Nanobody substitutions at the surface of a plasmid stabilization system protein

The surface covered by the binder consists of a loop, the neighbouring strands, part of a helix near the N-terminus, and the C-terminal tail. It belongs to a plasmid stabilization system protein from candidate phyla bacteria, and the binder is a 118-residue nanobody. All structures and outcomes here are computed predictions, not measurements.

Target sequence: MRESKSVEYSNQFTKQLKKASIKIKKAFLRRRQLFIQNPQHPLLKNHSLVGELAGLSSFNVTGDWRAVFKEEINKITFVALGTHSQLYR

Starting nanobody: QVQLQESGGGLVQAGGSLRLSCAASAAIFRRYIMGWYRQAPGKERAAAAAALGGTQVFAADSVKGRFTISRDNAKNTVYLQMNSLKPEDTAVYYCAAGSLERGSRKYWGQGTQVTVSS

Computed backbone of the complex, before any changes:
């Protein structure tokens, strides 16, 4: 039996994705699917951001674009999307 | 040397407000996700809230709607605004920094005590 996790999106993430180009939207969807299948795939460069207790991580979308998410036992919530410089603004 | 320094802790009555500050070096401030952790007596350190740039990306359920992260880019400072404080919020609060890049160093401040009396 495969365990499944629900995927949720914050309001901020949704706005950021809506503003992104079609290229970025498609790249995110492909990388999200790759993440669900193999979270440690080398292309993702998936890693924790600030301590494991926060549950925050990021993976690479394409180029300089990153998706930031919170991972819980049965839920993944995407919370930010952008280039490196956009995310630190 | 690269450090995080918290300030603004103290004693406050339940229902009150307090604002914590975390001054960071420019190198950390521009390249790291900033967050606040807290450690109550006898408990493990736990994440309270985190921001990426000027945007809050995480808040623990116990503090949602009450705690807000903000930043002042000119001062390389992140703030934690704590409203409607409860005795359960009594803890040492730590500023922390982590990178979006794999393998990066993580940084911690020394902590500031917040005590909420009933």
């Amino acid at each position: 039996m495969r365990e499944s996790k629900s995927v949720e999106y914050s309001n901020q993430f949704t706005k950021q994705l809506k503003k992104a180009s079609i290229k970025i939207k498609k790249a995110f969807l492909r990388r999200r699917q790759l993440f669900i299948q193999n979270p440690q795939h080398p292309l993702l460069k998936n890693h924790s951001l600030v301590g494991e207790l926060a549950g925050l991580s990021s993976f690479n979308v394409t180029g300089d674009w990153r998706a930031v998410f919170k991972e819980e036992i049965n839920k993944i919530t995407f919370v930010a999307l952008g280039t490196h410089s956009q995310l630190y603004r | 040397q690269v450090q995080l320094q918290e300030s603004g802790g103290g004693l406050v009555q339940a229902g009150g407000s307090l604002r914590l500050s975390c001054a960071a070096s420019a190198a950390i401030f521009r390249r790291y996700i900033m967050g606040w952790y807290r450690q109550a007596p006898g408990k493990e350190r736990a994440a309270a809230a985190a921001a990426l740039g000027g945007t809050q990306v995480f808040a623990a359920d116990s503090v949602k709607g009450r705690f807000t992260i903000s930043r002042d880019n000119a001062k390389n400072t992140v703030y934690l605004q704590m409203n409607s404080l409860k005795p359960e919020d009594t803890a040492v609060y730590y500023c922390a920094a982590g990178s979006l890049e794999r393998g990066s160093r993580k940084y911690w401040g020394q902590g500031t005590q917040v005590t909420v009396s009933s």

Numbering runs sequentially along each chain and follows no antibody scheme. Substitutions are always in the binder, and each step modifies the best design so far.

(1) R30I/G53W. Arg30 in CDR1 only grazes target Tyr88, while Gly53 in CDR2 forms a backbone-to-backbone hydrogen bond with target Leu87. The pair leaves the predicted hold on the target looser than that of the starting design. No reliable pose emerges. A backbone lying this close to the target may have no room for tryptophan, although R30I could also contribute.

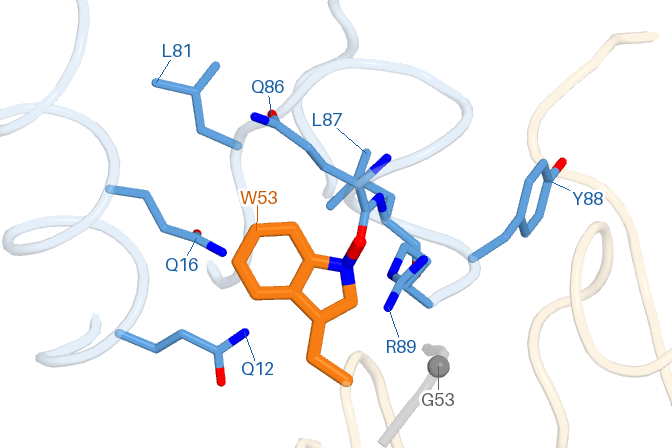
G53W near target Gln86, Leu87, Tyr88 and Arg89, with the old side chain gray, the new one orange and target residues blue. Throughout, dashed lines are the polar contacts of just the one model drawn; a bond that most other predictions lack is treated as absent in the text.

(2) I33T/Q56E. Ile33 in CDR1 rests on target Leu49 and Val50, and Gln56 in CDR2 brushes target Gln12. The computed effect on binding is a probable impairment. The variant cannot be placed with confidence. Threonine is smaller and more polar than isoleucine, so it may cover the two aliphatic side chains less well.

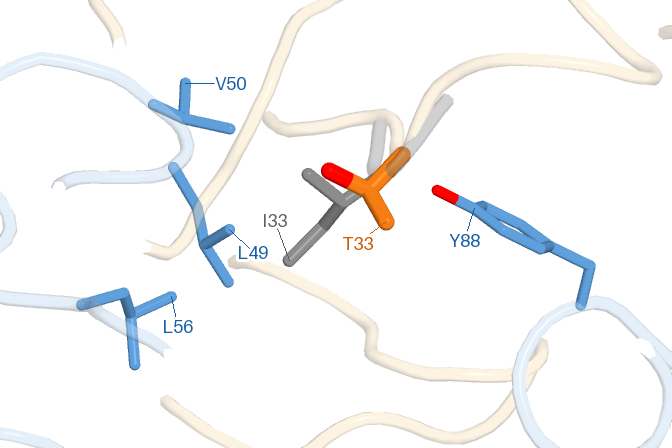
I33T, overlaid on the earlier design's pose, with target Leu49, Val50, Leu56 and Tyr88.

(3) Y32L/S99T/L100V. Tyr32 in CDR1 and Ser99 in CDR3 touch the target only lightly. Leu100 in CDR3 packs against target Leu49, Leu87 and Tyr88, and its backbone hydrogen-bonds to target His47, Ser58 and Tyr88. With these substitutions, the binder is predicted to bind more loosely. Its pose is uncertain. The shorter, β-branched valine plausibly fails to fill the space that leucine occupies.

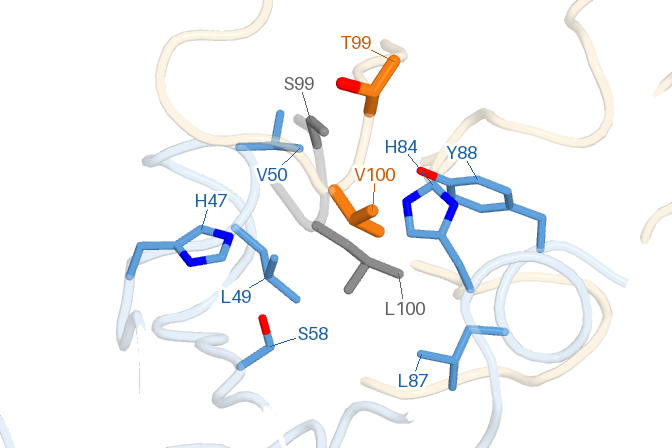
L100V and S99T with target His47, Leu49, Leu87 and Tyr88.

(4) G54E/T55S/E101I. In CDR2, Gly54 pairs its backbone with that of target Arg89, and Thr55 lies against target Gln12. Glu101 in CDR3 forms a salt bridge with target Arg66 and a backbone hydrogen bond to target His47. The changes leave the modelled grip looser, and no dependable pose results. Isoleucine cannot form the salt bridge, and a side chain at position 54 may disturb the backbone pairing. The starting design remains the best design so far.

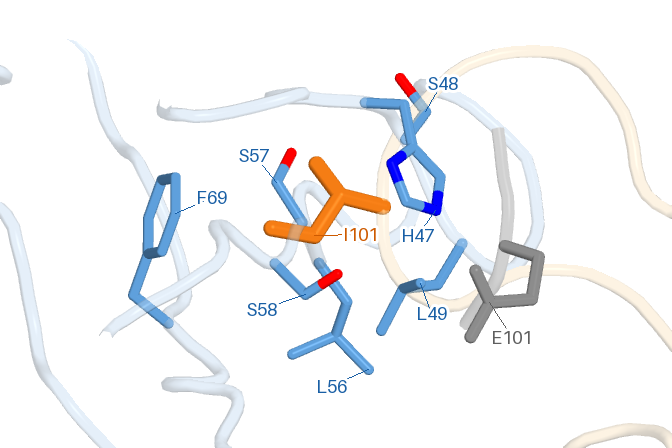
E101I, overlaid on the earlier design's pose, with target His47, Ser48, Leu49 and Ser58.

(5) I33Y/L52I/K106R. Ile33 sits on target Leu49 and Val50, and Leu52 in CDR2 on target Leu87 and Tyr88. Lys106 in CDR3 skims the target loop from Ser48 to Glu52. The predicted effect is a probable improvement, and all three are carried forward.

Tyr33 packs against target Leu49 and Leu53. Ile52 contacts target Val68 and Leu87, with a backbone hydrogen bond to target Gln12. Arg106 lies on target Val50 and Gly51, hydrogen-bonds to the backbone of the former and forms a salt bridge with target Glu52. Elsewhere, binder Arg71 gains a hydrogen bond to the backbone of target Tyr88, while binder Tyr37 loses its bond to target Val50. Better hydrophobic fit and the multiple hydrogen-bond donors of arginine may both help, but their shares cannot be separated.

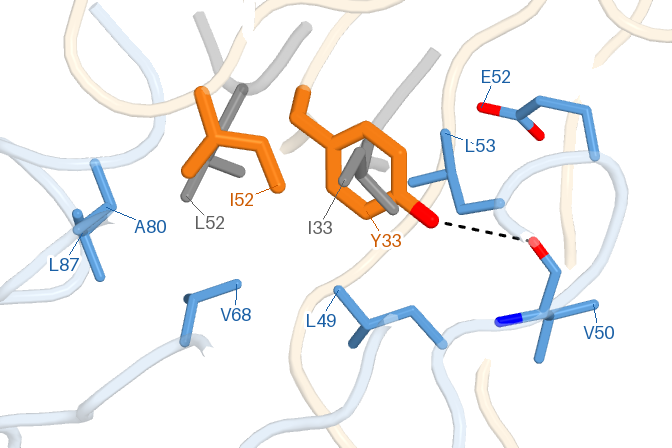
L52I and I33Y with target Leu49, Leu53, Val68 and Leu87.

(6) F29L/Y32D. Phe29 and Tyr32, both in CDR1, make only glancing contact with target Tyr88. This variant is predicted to bind far more loosely than the best design so far, and it has no trustworthy pose. Such marginal contacts do not explain the loss. A change in the shape of CDR1, or the added negative charge, may be responsible.

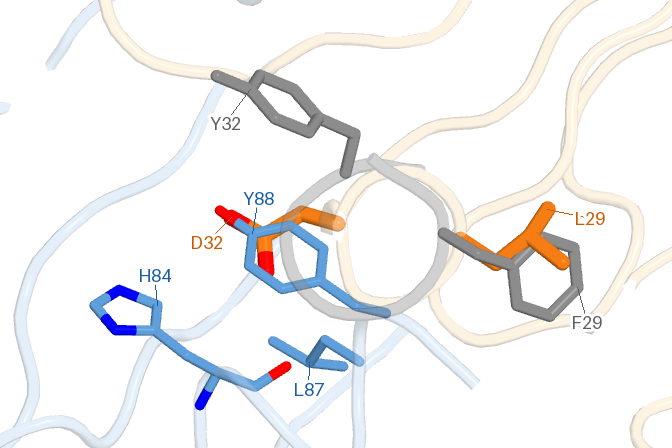
Y32D and F29L, overlaid on the earlier design's pose, with target His84, Leu87 and Tyr88.

(7) V57F/L100F. Val57 in CDR2 packs against target Val79, and Leu100 nestles among target Leu49, Leu87 and Tyr88. The two phenylalanines leave the computed hold looser. The model settles on no clear placement. Hydrophobicity is preserved, so shape is the likelier problem. Together with step 3, this suggests that position 100 accepts neither a shorter nor a bulkier side chain readily.

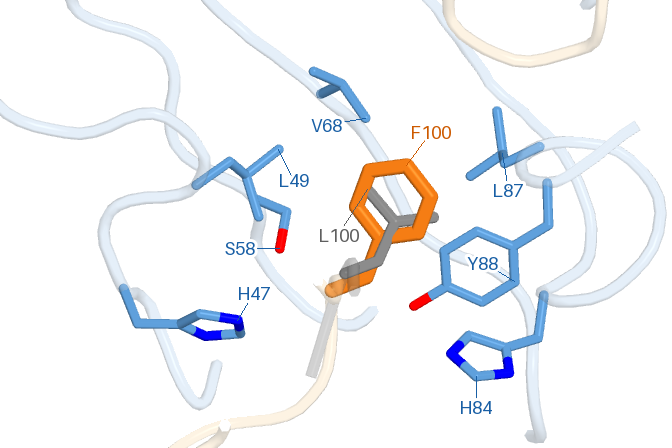
L100F with target Leu49, Val68, His84, Leu87 and Tyr88.

(8) R30S/Y33E. Arg30 lies at the fringe of target Tyr88, and Tyr33 covers target Leu49 and Leu53. The prediction is a probable severe impairment, with the binding geometry left unresolved. Glutamate would put a charge against two leucines, where shedding its water is likely to be costly.

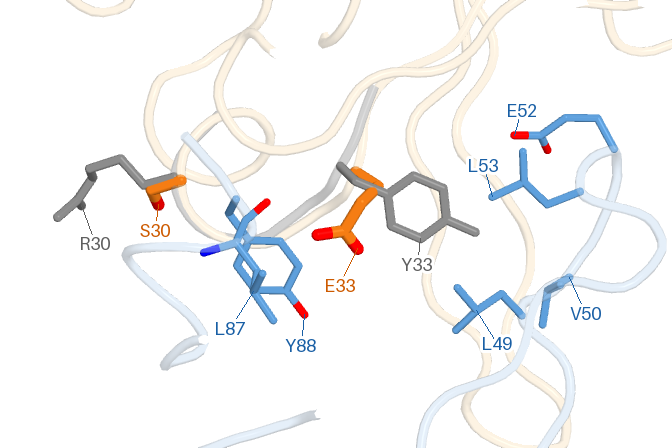
Y33E and R30S, overlaid on the earlier design's pose, with target Leu49, Leu53 and Tyr88.

(9) Y32S/T55G. Tyr32 has slight contact with target Tyr88, while Thr55 both packs against and hydrogen-bonds to target Gln12. This variant is predicted to bind far more tightly and becomes the best design so far. Ser32 remains peripheral, Gly55 bonds to Gln12 through its backbone, and binder Phe58 loses contact with target Leu53. These contacts do not account for so large a gain. A third consecutive glycine may let CDR2 adopt a more favorable turn, but Y32S could matter too.

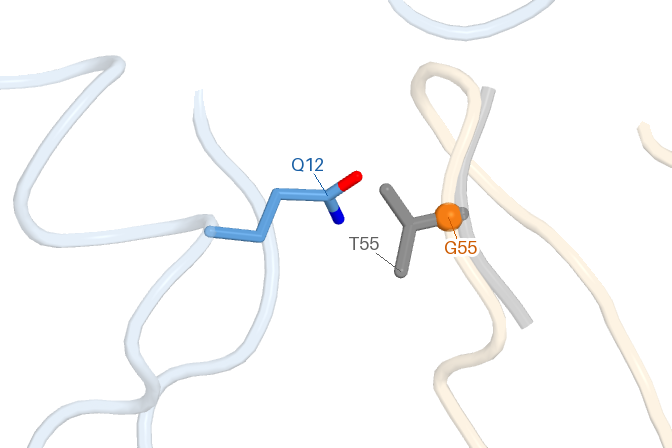
T55G beside target Gln12.

(10) I52R/G53A/F58Y. In CDR2, Ile52 packs against target Val68 and Leu87, Gly53 pairs with the backbone of that leucine, and Phe58 rests on target Leu56. The substitutions leave the predicted hold far looser. No credible pose is found. Arginine brings a long, charged side chain to a nonpolar site, and even a methyl group may crowd position 53.

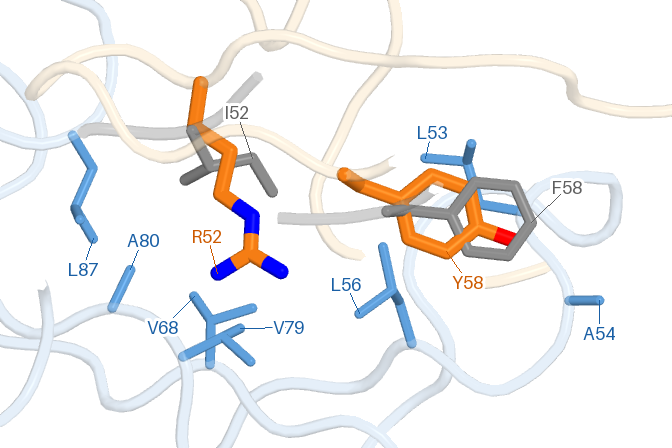
I52R and F58Y, overlaid on the earlier design's pose, with target Leu56, Val68, Val79 and Leu87.

(11) Y33N/E101D. In the current model, Tyr33 lies on target Leu49 and Val50. Glu101 forms a salt bridge with target Arg66, and it packs against and hydrogen-bonds to target His84. The computed result is a probable major impairment. Asn33 merely brushes target Tyr88, while Asp101 keeps the hydrogen bond to His84 but loses the salt bridge. Both side chains appear too short, so retaining the negative charge may not be enough.

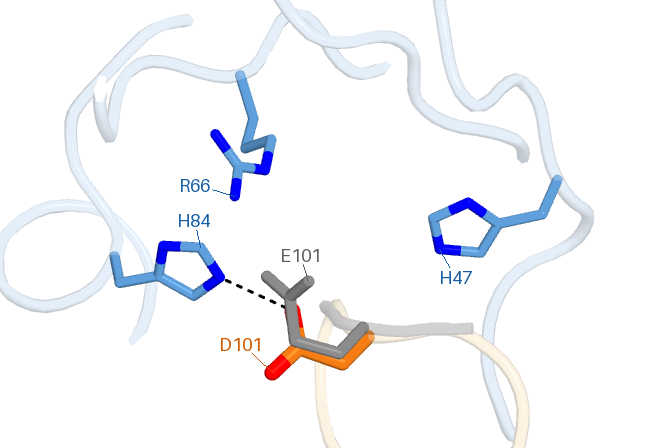
E101D with target His47, Arg66 and His84.

(12) G53Q/R102N. Gly53 pairs with the backbone of target Leu87. Arg102 in CDR3 packs along target His47, bonds to it through the binder backbone, and also hydrogen-bonds to the backbone of target Asn46. The binder is expected to bind far more loosely, and its placement is unreliable. Glutamine may obstruct the close approach of CDR2, and asparagine lacks the reach of arginine.

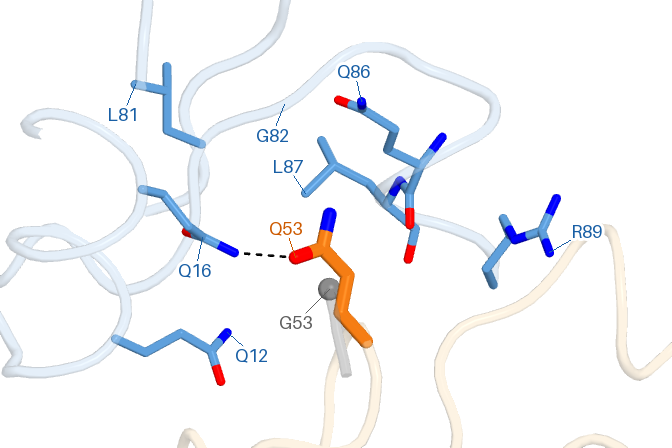
G53Q with target Gln12, Gln16, Leu87 and Arg89.

(13) I52T/G53E/V57A. Ile52 contacts target Val68 and Leu87, Gly53 bonds to the Leu87 backbone, and Val57 meets target Val79. The trio leaves the modelled hold far looser, with no well-defined pose. Threonine and alanine both remove nonpolar surface. Position 53 also acquires a side chain again, which has accompanied a predicted loss each time, though never as the sole change.

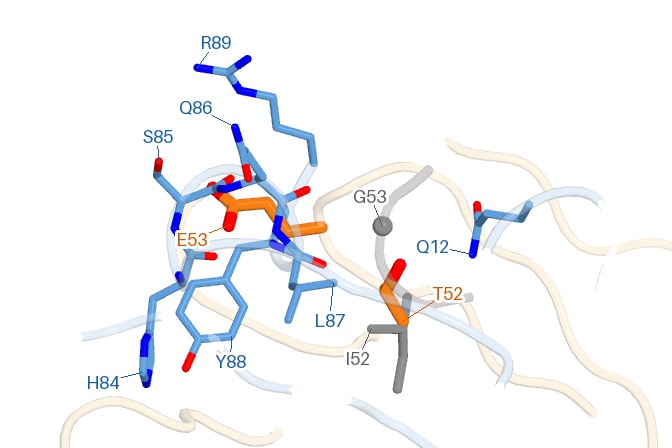
I52T and G53E, overlaid on the earlier design's pose, with target Gln12, Leu87, Tyr88 and Arg89.

(14) A50V/S99Q. Ala50 in CDR2 has no persistent contact with the target, and Ser99 now hydrogen-bonds to target Tyr88. The predicted effect is a probable improvement, and both substitutions are kept. Binder Val50 reaches target Leu56, whereas Gln99 only skims target Leu49 and Tyr88. Binder Glu101 stops packing against target His84, and binder Arg106 against target Val50. The new aliphatic contact may fill a small gap and outweigh these losses.

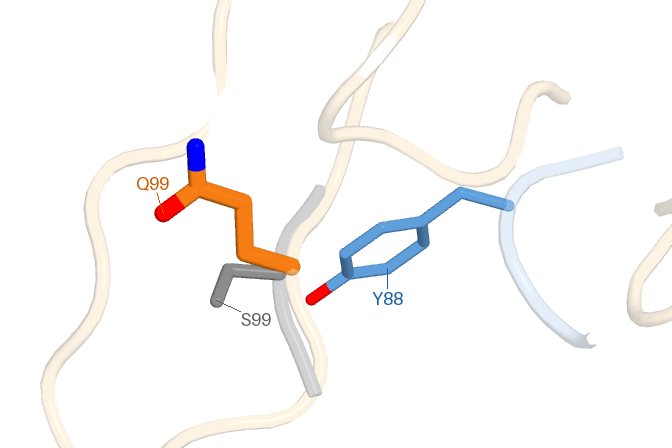
S99Q beside target Tyr88.

(15) Y33N/V50I/R106K. Tyr33 now packs against target Leu49 and Tyr88, and binder Val50 against target Leu56. Arg106 lies on target Gly51 and hydrogen-bonds to its backbone. This variant is predicted to bind far more loosely. Asn33 and Ile50 retain only faint contacts, and Lys106 has no lasting one. In CDR3, Leu100 also loses its packing with target His84, Glu101 its salt bridge to target Arg66, and Arg102 its bond to target Asn46. The spread of the losses suggests that the binder sits differently as a whole.

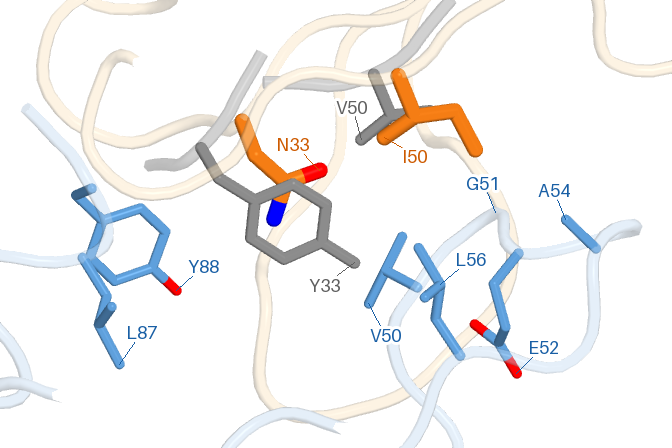
Y33N and V50I with target Val50, Ala54, Leu56 and Tyr88.

(16) L100Y/E101Y. Leu100 is surrounded by target Leu49, His84, Leu87 and Tyr88, and Glu101 engages target Arg66 and His84. The two tyrosines leave the predicted hold far looser. The complex is not confidently modelled. A ring probably overfills the leucine site, as suspected in step 7, and the charge that paired with Arg66 is gone.

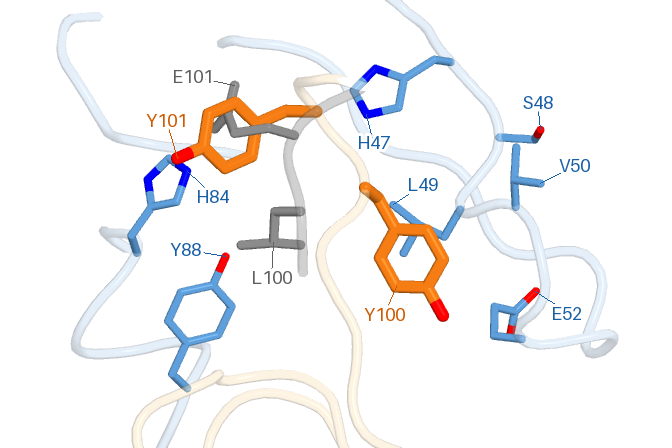
L100Y and E101Y, overlaid on the earlier design's pose, with target His47, Leu49, His84 and Tyr88.

(17) Y33N/G98L. Tyr33 packs against target Leu49 and Tyr88, and Gly98 in CDR3 sits at the edge of that target tyrosine. The computed outcome is a probable large impairment, and no stable placement emerges. Asparagine presumably gives up the packing at position 33, as in steps 11 and 15. Leucine at position 98 may also distort CDR3.

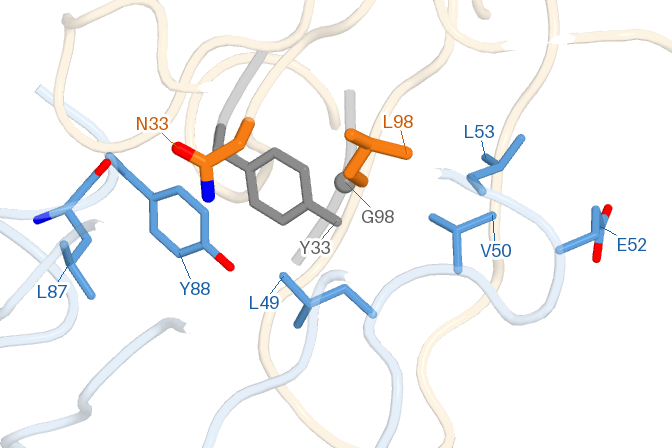
Y33N and G98L with target Leu49, Val50, Leu87 and Tyr88.

The best design overall is that of step 14, carrying Y32S/I33Y/A50V/L52I/T55G/S99Q/K106R. It has a confidently modelled interface and is predicted to bind far more tightly than the starting design.

Final nanobody: QVQLQESGGGLVQAGGSLRLSCAASAAIFRRSYMGWYRQAPGKERAAAAVAIGGGQVFAADSVKGRFTISRDNAKNTVYLQMNSLKPEDTAVYYCAAGQLERGSRRYWGQGTQVTVSS

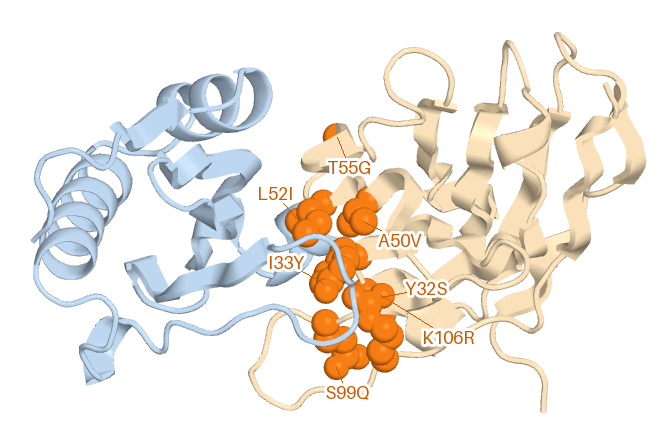
The final complex, with the target pale blue, the binder pale orange and side chains that differ from the start as orange spheres.

The predictions favor a binder that covers the target's hydrophobic residues with closely fitted side chains, although no substitution was tested alone and the assignments to positions are inferences. Binder Leu100 occupies the site formed by target Leu49, His84, Leu87 and Tyr88, with a large ring, Tyr33, alongside. Binder Val50, Ile52 and Val57 supply branched aliphatic groups for target Leu56, Val68 with Leu87, and Val79, respectively.

Around this core, the predictions favor glycines at binder positions 53 to 55, whose backbone bonds to target Gln12, Gln16, Leu87 and Arg89. They also favor long charged side chains: binder Glu101 for target Arg66 and His84, and binder Arg102 and Arg106 for the backbone of the target loop at Asn46 and Gly51. They disfavor any of the side chains tried at position 53, small polar or charged residues at 33 and 52, valine or aromatic rings at 100, and a shortened or uncharged residue at 101.